The target is a type II toxin-antitoxin system RelE/ParE family toxin from Thermodesulfobacteriota, or possibly one domain of it: MKKVIFYETMAGKSPVEDFLDSLSSKQAQKAAWVFCLIEELQIVPTKYLKKLVDTDDIWEVRIDFANDIFRFLGFFDGAELIILNHSCPKTILQ

The starting binder is a nanobody (VHH): QVQLVESGGGLVQVGGSLRLSCVVSGSVRSILMMGWYRQAPGKRREMVADIVRRSNANYAGSVKGRFTISRDNAKKTSYLQMNNVKPEDTGVYYCRLLASGSYWGQGTQVTVSS

Here is the predicted structure of the unmutated complex.
């Protein structure tokens, strides 16, 4: 059973939460659905969650909605998937 | 630090109504999704309803038209109104939160009796 966690800096900032707050209601609904699916499935299709090659076990959460493409980078700490930041070219977070 | 406290479970007669509440305690920045799941004995936990932000509610087909999910962002509370309950609605109901991470309540028992 996986658990999704959105990373928070020592200063109390969360780039992932800030980005999610910027989404439209429909985009947010798709994102929530993907995060919940990742937690629920034993084997998650690579359409939604993919281990990046040639990295130190970095994983990419993949969310497509209409013409929008959202990507999040994270890593596993045991059963916890820690989401560090989004990596979509359409949006830039600090 | 973040805790979910469910309440409102209990015994209800077939055709009756019950309202479940889930209060989020602790510090959260924003709440992306609040949901309700249930688990009957010997079955897998299944989604019953969820709501993203204020207006995007989803329901399992077996409860659509009978159950209503709502949320009060000021009180950080989710409600599940269960109407016209059936024997198959018996189970443990779990609140789910997606905010700074994913959280689950400890569950509340709902028993539908004839």

The site spans a target strand (K3 to F6), helical stretches around E17 to D21 and S25 to E40, and neighbouring loops. The binder's CDR1 faces the acidic E17, D18 and D21, its CDR2 sits near A28 and Q29, and its CDR3 runs along the strand and reaches E39 and E40. Residues are numbered sequentially, not by an antibody scheme. All structures and outcomes here are computed, and none has experimental confirmation. Each round modifies the incumbent, the best design so far, and replacements always refer to the binder.

## Round 1: positions 29 and 96

The R29->N/R96->L mutant is predicted to bind much less avidly than the incumbent. In the starting design, binder R29 forms salt bridges with target E17 and D18, and binder R96 with E39 and E40. The mutant cannot be placed reliably, plausibly because neither new side chain offers these acids a positive charge.

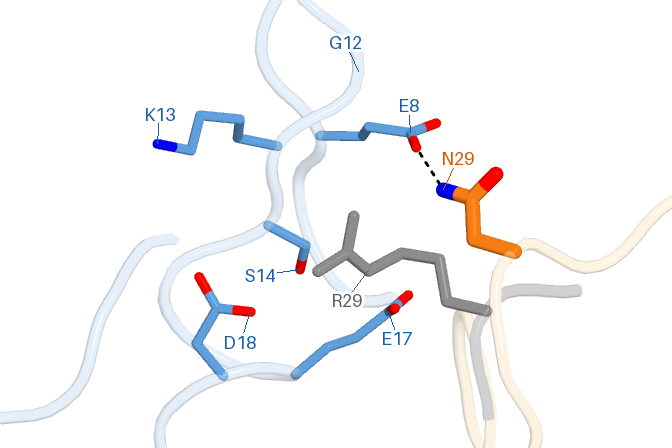
R29->N near target G12, S14, E17 and D18, with the old side chain gray, the new one orange and target residues blue. These views use one predicted model apiece and draw its polar contacts as dashes; only those that persist from model to model count as bonds in the text.

## Round 2: positions 52 and 100

V52->Q/S100->I is expected to lower affinity sharply. The binder adopts a different pose. Q52 hydrogen bonds to the backbone of target L20 and L23, whereas V52 rested against A28 and Q29. I100 lies against target V4, F6, F35 and E39, but lacks the backbone pairing of S100 with F6. The new contacts apparently cannot make up for the original arrangement.

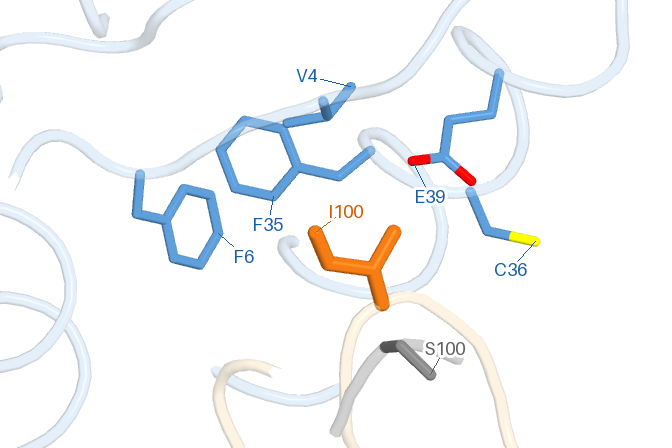
S100->I near target V4, F6, F35 and E39, with the old binder laid onto the new pose.

## Round 3: positions 58 and 96

N58->S/R96->H produces looser predicted binding than the incumbent. S58 gains a hydrogen bond to target Q29, which N58 only grazed. H96 still meets target C36 but loses the salt bridges to E39 and E40, as might be expected of a shorter, mostly neutral side chain. The pose shifts, and binder R29 trades target D18 for E8.

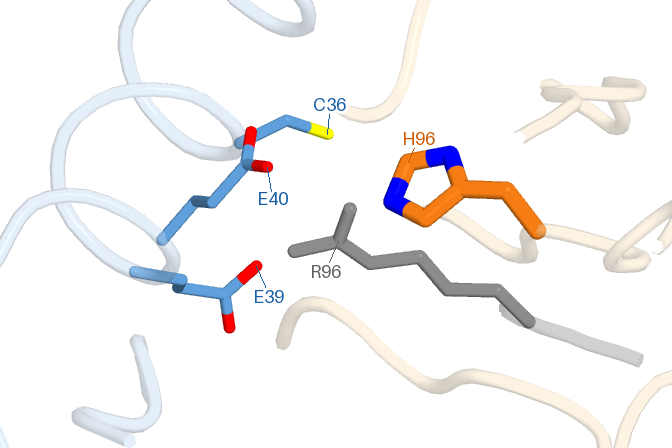
R96->H near target C36, E39 and E40.

## Round 4: positions 98 and 100

On this prediction, L98->V/S100->D would make binding far weaker. No dependable complex emerges. Binder L98 normally contacts the hydrophobic target residues F6, A32 and F35, which valine may be too short to span. Aspartate also brings negative charge toward an acidic site, so either replacement could be responsible.

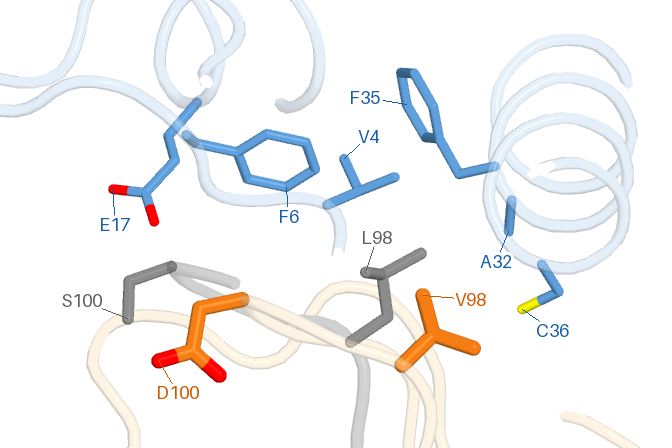
L98->V/S100->D near target V4, F6, E17, A32 and F35.

## Round 5: positions 52 and 102

V52->I/S102->W leaves the binder's modelled hold on the target much looser. The mutant's placement is uncertain. Binder S102 pairs with the backbone of target V4 and hydrogen bonds to E39, in a space that may be too narrow for tryptophan. Isoleucine could likewise crowd target A28 and Q29.

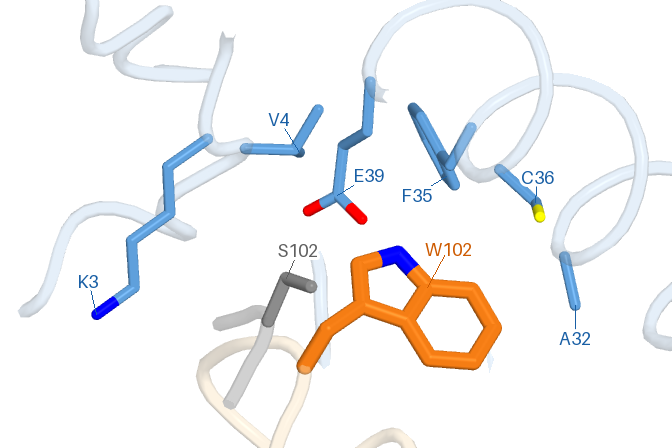
S102->W near target K3, V4, F35, C36 and E39.

## Round 6: positions 52 and 96

The V52->L/R96->K mutant is predicted to bind far less avidly. It settles into no trustworthy pose, although both replacements are conservative. Lysine keeps the charge but lacks the broad guanidinium group with which arginine engages target E39 and E40. Leucine may instead, or also, fit poorly against target A28.

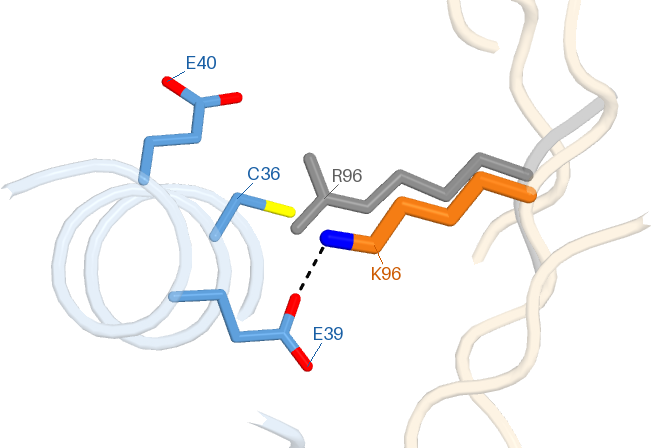
R96->K near target C36, E39 and E40.

## Round 7: positions 56 and 96

N56->L/R96->I is expected to reduce affinity greatly. The binding geometry is unresolved. Binder N56 makes only marginal contact with target Q29, whereas isoleucine at 96 cannot form salt bridges with E39 and E40. That loss is the likelier cause, in line with the other replacements of R96.

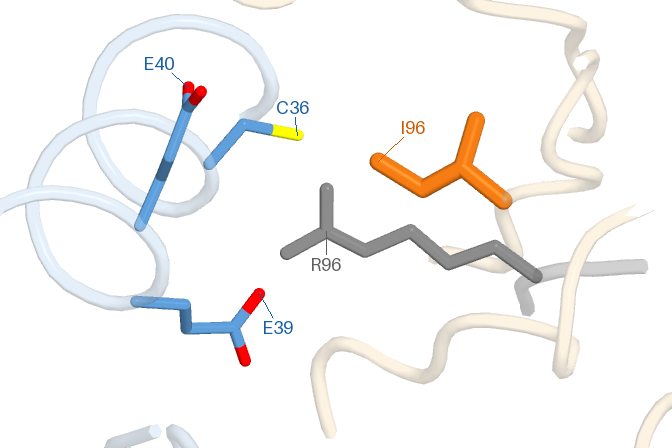
R96->I near target C36, E39 and E40.

## Round 8: positions 99 and 103

A99->L/Y103->S produces much looser predicted binding. L99, like the alanine before it, only brushes target F6, while S103 gives up the tyrosine's faint contact with K3. Elsewhere, binder L98 loses target F6, and R29 exchanges D18 for E8. These modest changes do not readily explain so large a drop.

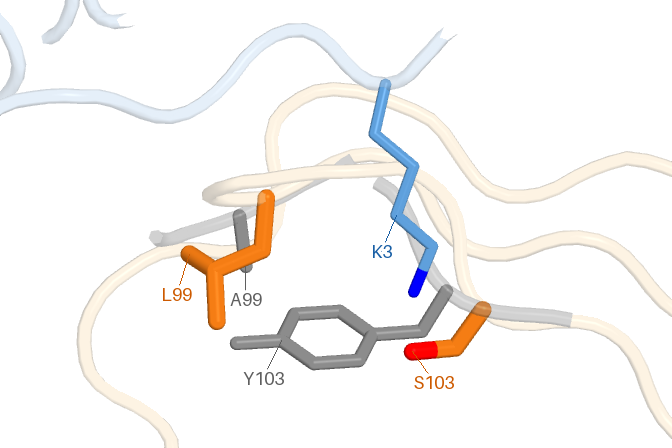
A99->L/Y103->S near target K3.

## Round 9: positions 56 and 98

On this prediction, N56->V/L98->Y would make binding weaker. Both new residues engage the target: V56 lies against S25, K26 and Q29, and Y98 hydrogen bonds to the V4 backbone while touching F6, F35, C36 and E39. However, position 98 loses target A32, and binder S30 loses its hydrogen bond to D21. The larger ring may disturb the fit elsewhere.

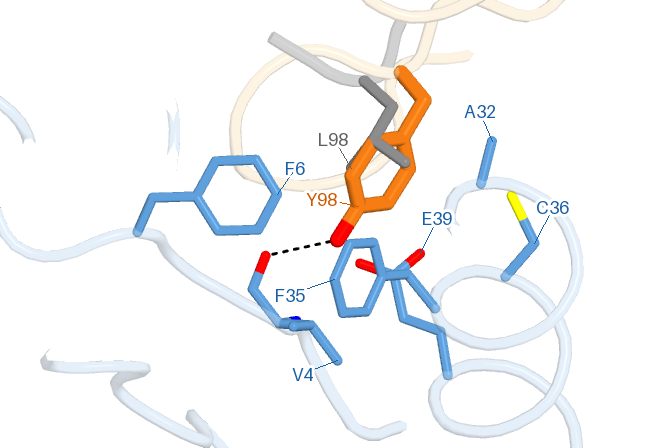
L98->Y near target V4, F6, A32, F35 and E39.

## Round 10: positions 30 and 53

S30->Q/R53->V greatly loosens the binder's computed hold on the target. No reliable pose is found. Binder R53 hydrogen bonds to the backbone of target L20 and L23, where a helix gives way to a loop, and a valine side chain cannot do this. Glutamine may also fail to reproduce the bond from S30 to target D21.

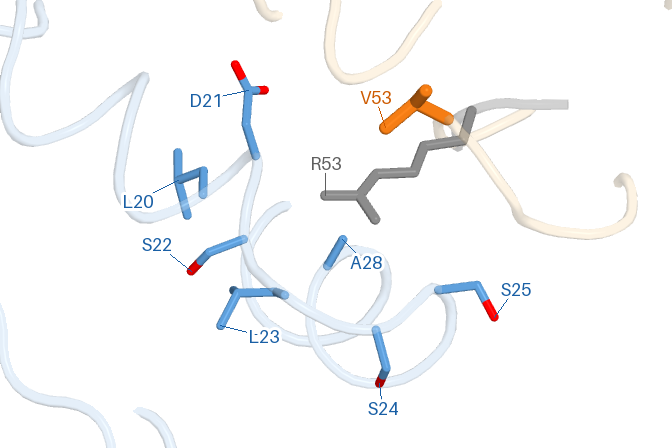
R53->V near target L20, D21, L23 and A28.

## Round 11: positions 56 and 102

The N56->L/S102->L mutant is predicted to bind more avidly than the incumbent. L56 rests against target S25, K26 and Q29. L102 gives up the serine's hydrogen bond to E39 but keeps the backbone pairing with V4, adds a backbone hydrogen bond to K3, and nestles against V4, F35, C36 and E39. Binder L32 trades target A32 for L20, and L98 loses F35.

Leucine seems to fill the space between strand and helix without the bulk of tryptophan, though the gain cannot be divided between the replacements. The presence of L56 here also strengthens the case against I96 in round 7. Both leucines are carried forward in the new incumbent.

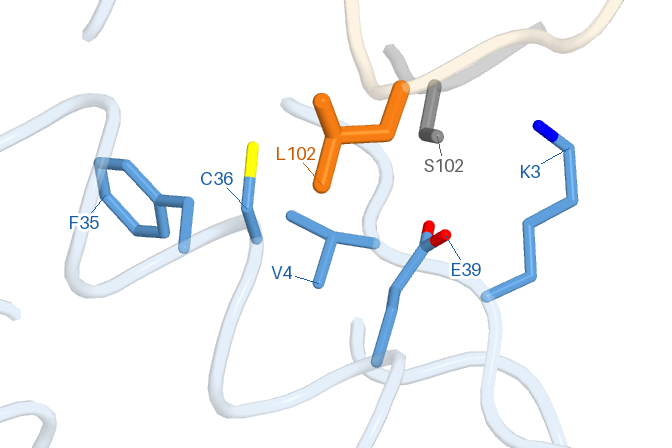
S102->L near target K3, V4, F35, C36 and E39.

## Round 12: positions 53 and 100

R53->N/S100->I is expected to lower affinity steeply. The complex cannot be modelled with confidence. In the incumbent, R53 bonds to the backbone of target L20, D21 and L23, and asparagine is probably too short to do the same. Isoleucine at 100 again accompanies a loss, perhaps by hindering the pairing with target F6.

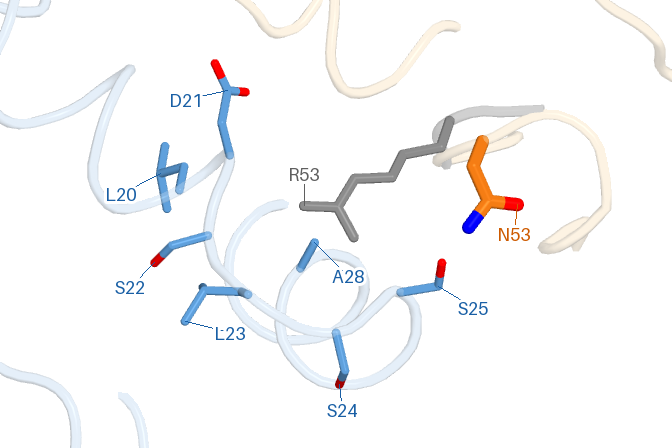
R53->N near target L20, D21, L23 and S24, with the variant laid onto the earlier design's pose.

## Round 13: positions 30 and 100

S30->R/S100->N produces tighter predicted binding than the incumbent. Where S30 only hydrogen bonded to target D21, R30 forms salt bridges with D18 and D21 and lies along E17. Binder R29 relinquishes D18, and N100 preserves the backbone pairing with target F6. The added positive charge on this acidic helix is the more evident explanation, although it is not tested alone. Both replacements join the incumbent.

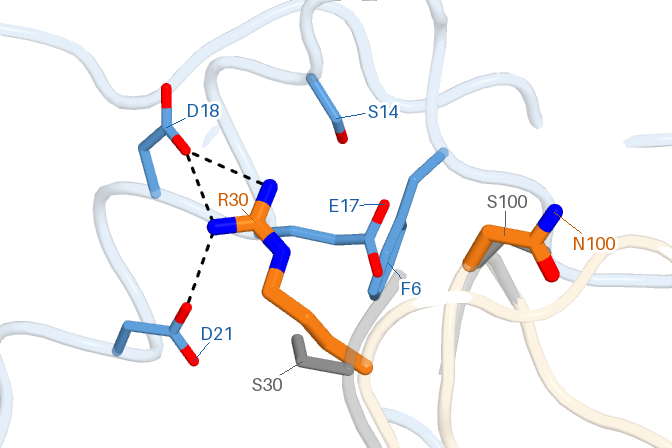
S30->R/S100->N near target F6, E17, D18 and D21.

## Round 14: positions 30 and 58

On this prediction, R30->M/N58->Y would make binding much weaker. The mutant has no well-defined pose. Methionine is long and flexible but uncharged, so it cannot sustain the salt bridges to target D18 and D21. Tyrosine adds bulk where N58 only skimmed target Q29, and may contribute to the loss.

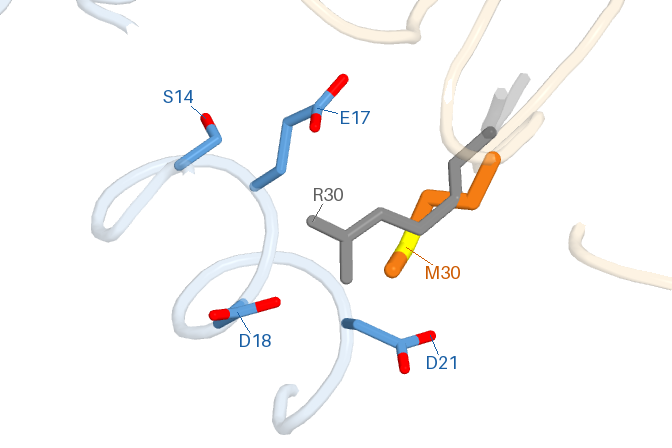
R30->M near target E17, D18 and D21.

## Round 15: positions 30 and 53

R30->T/R53->G leaves the binder's predicted hold far looser. Its position on the target is indeterminate. Threonine removes the charge facing target D18 and D21, and glycine removes the side chain that bonds to the backbone of L20, D21, L23 and S24. The binder probably loses neighbouring anchors at once.

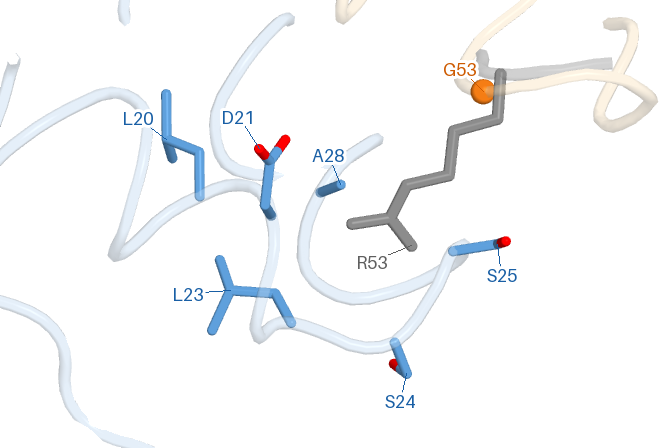
R53->G near target L20, D21, L23 and S24, with the variant laid onto the earlier design's pose.

## Round 16: positions 30 and 52

The R30->K/V52->Q mutant is predicted to bind much less avidly. K30 keeps the salt bridges to target D18 and D21 but loses contact with E17. Q52 leaves target A28 and Q29 to hydrogen bond with S25. Binder L32 loses A28, M33 loses A32, and framework Y37 loses its hydrogen bond to E40. Since every replacement of V52 accompanies a large drop, glutamine is the stronger suspect.

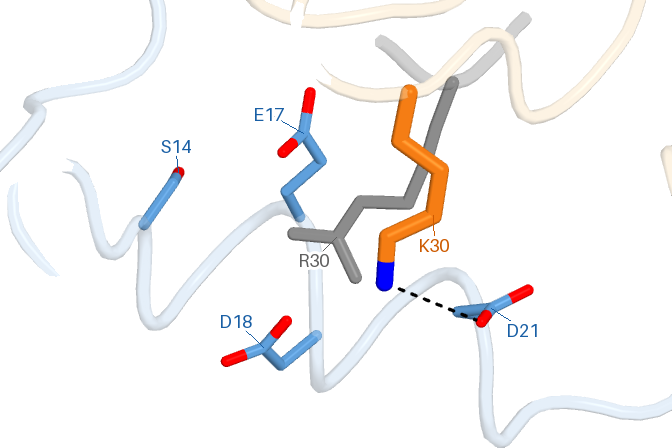
R30->K near target E17, D18 and D21.

## Round 17: positions 53 and 99

R53->H/A99->Y is expected to lower affinity markedly. H53 contacts target S25 but abandons the arginine's backbone bonds from L20 to S24, probably for lack of reach. Y99 gains contact with target E17 as binder R30 loses it, suggesting competition for that space. Binder L102 and Y103 also lose their side-chain contacts with target V4 and K3, respectively.

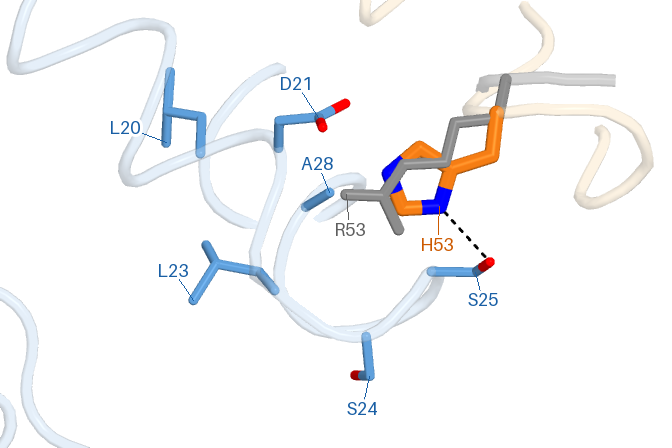
R53->H near target L20, D21, L23, S24 and S25.

## Round 18: positions 58 and 101

N58->S/G101->P produces far looser predicted binding. No credible pose is obtained. Binder G101 makes little contact with target V4, I5 and F6, but it sits between the residues that pair with this strand. Proline restricts the backbone and could disrupt that pairing, although a contribution from S58 cannot be excluded.

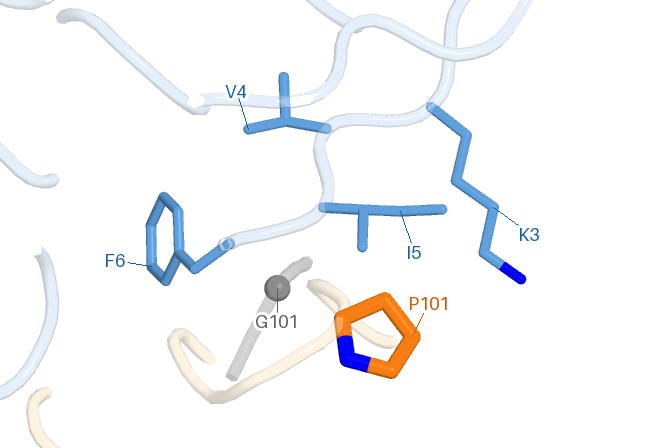
G101->P near target K3, V4, I5 and F6.

## The resulting design

The best design overall is that of round 13, which carries S30->R/N56->L/S100->N/S102->L. Its interface is modelled with confidence, and it is predicted to bind far more strongly than the starting nanobody.

Its sequence is: QVQLVESGGGLVQVGGSLRLSCVVSGSVRRILMMGWYRQAPGKRREMVADIVRRSLANYAGSVKGRFTISRDNAKKTSYLQMNNVKPEDTGVYYCRLLANGLYWGQGTQVTVSS

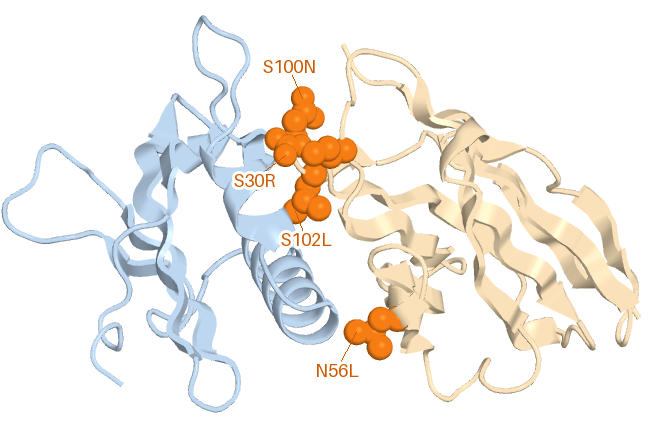
The whole final complex, with the target pale blue, the binder pale orange and side chains that differ from the start as orange spheres.

Because replacements come in pairs, preferences at single positions remain inferences. Above all, the predictions favor arginines facing the target's acids and exposed backbone. Binder R29 meets target E8 and the G12 backbone, R30 meets D18 and D21, R53 bonds to the backbone from L20 to S24, and R96 meets E39 and E40, with Y37 also bonding to E40.

Among these polar anchors, the predictions favor aliphatic side chains of moderate size. Binder L32 and M33 cover target L20, A28 and A32, V52 fits against A28 and Q29, and L56 lies over S25, K26 and Q29. In CDR3, L98 meets target F6 and A32, and L102 sits among V4, F35, C36 and E39. That loop should also keep its backbone pairing with target V4 and F6, with a small, neutral polar residue at 100 and glycine at 101.

The predictions argue against replacing the arginines, even with lysine, and against enlarging V52 or A99, resizing L98 or shrinking Y103. They also disfavor isoleucine or aspartate at 100, proline at 101 and tryptophan at 102, and show no benefit from changing N58. New contacts appear to help only when the existing anchors stay largely in place.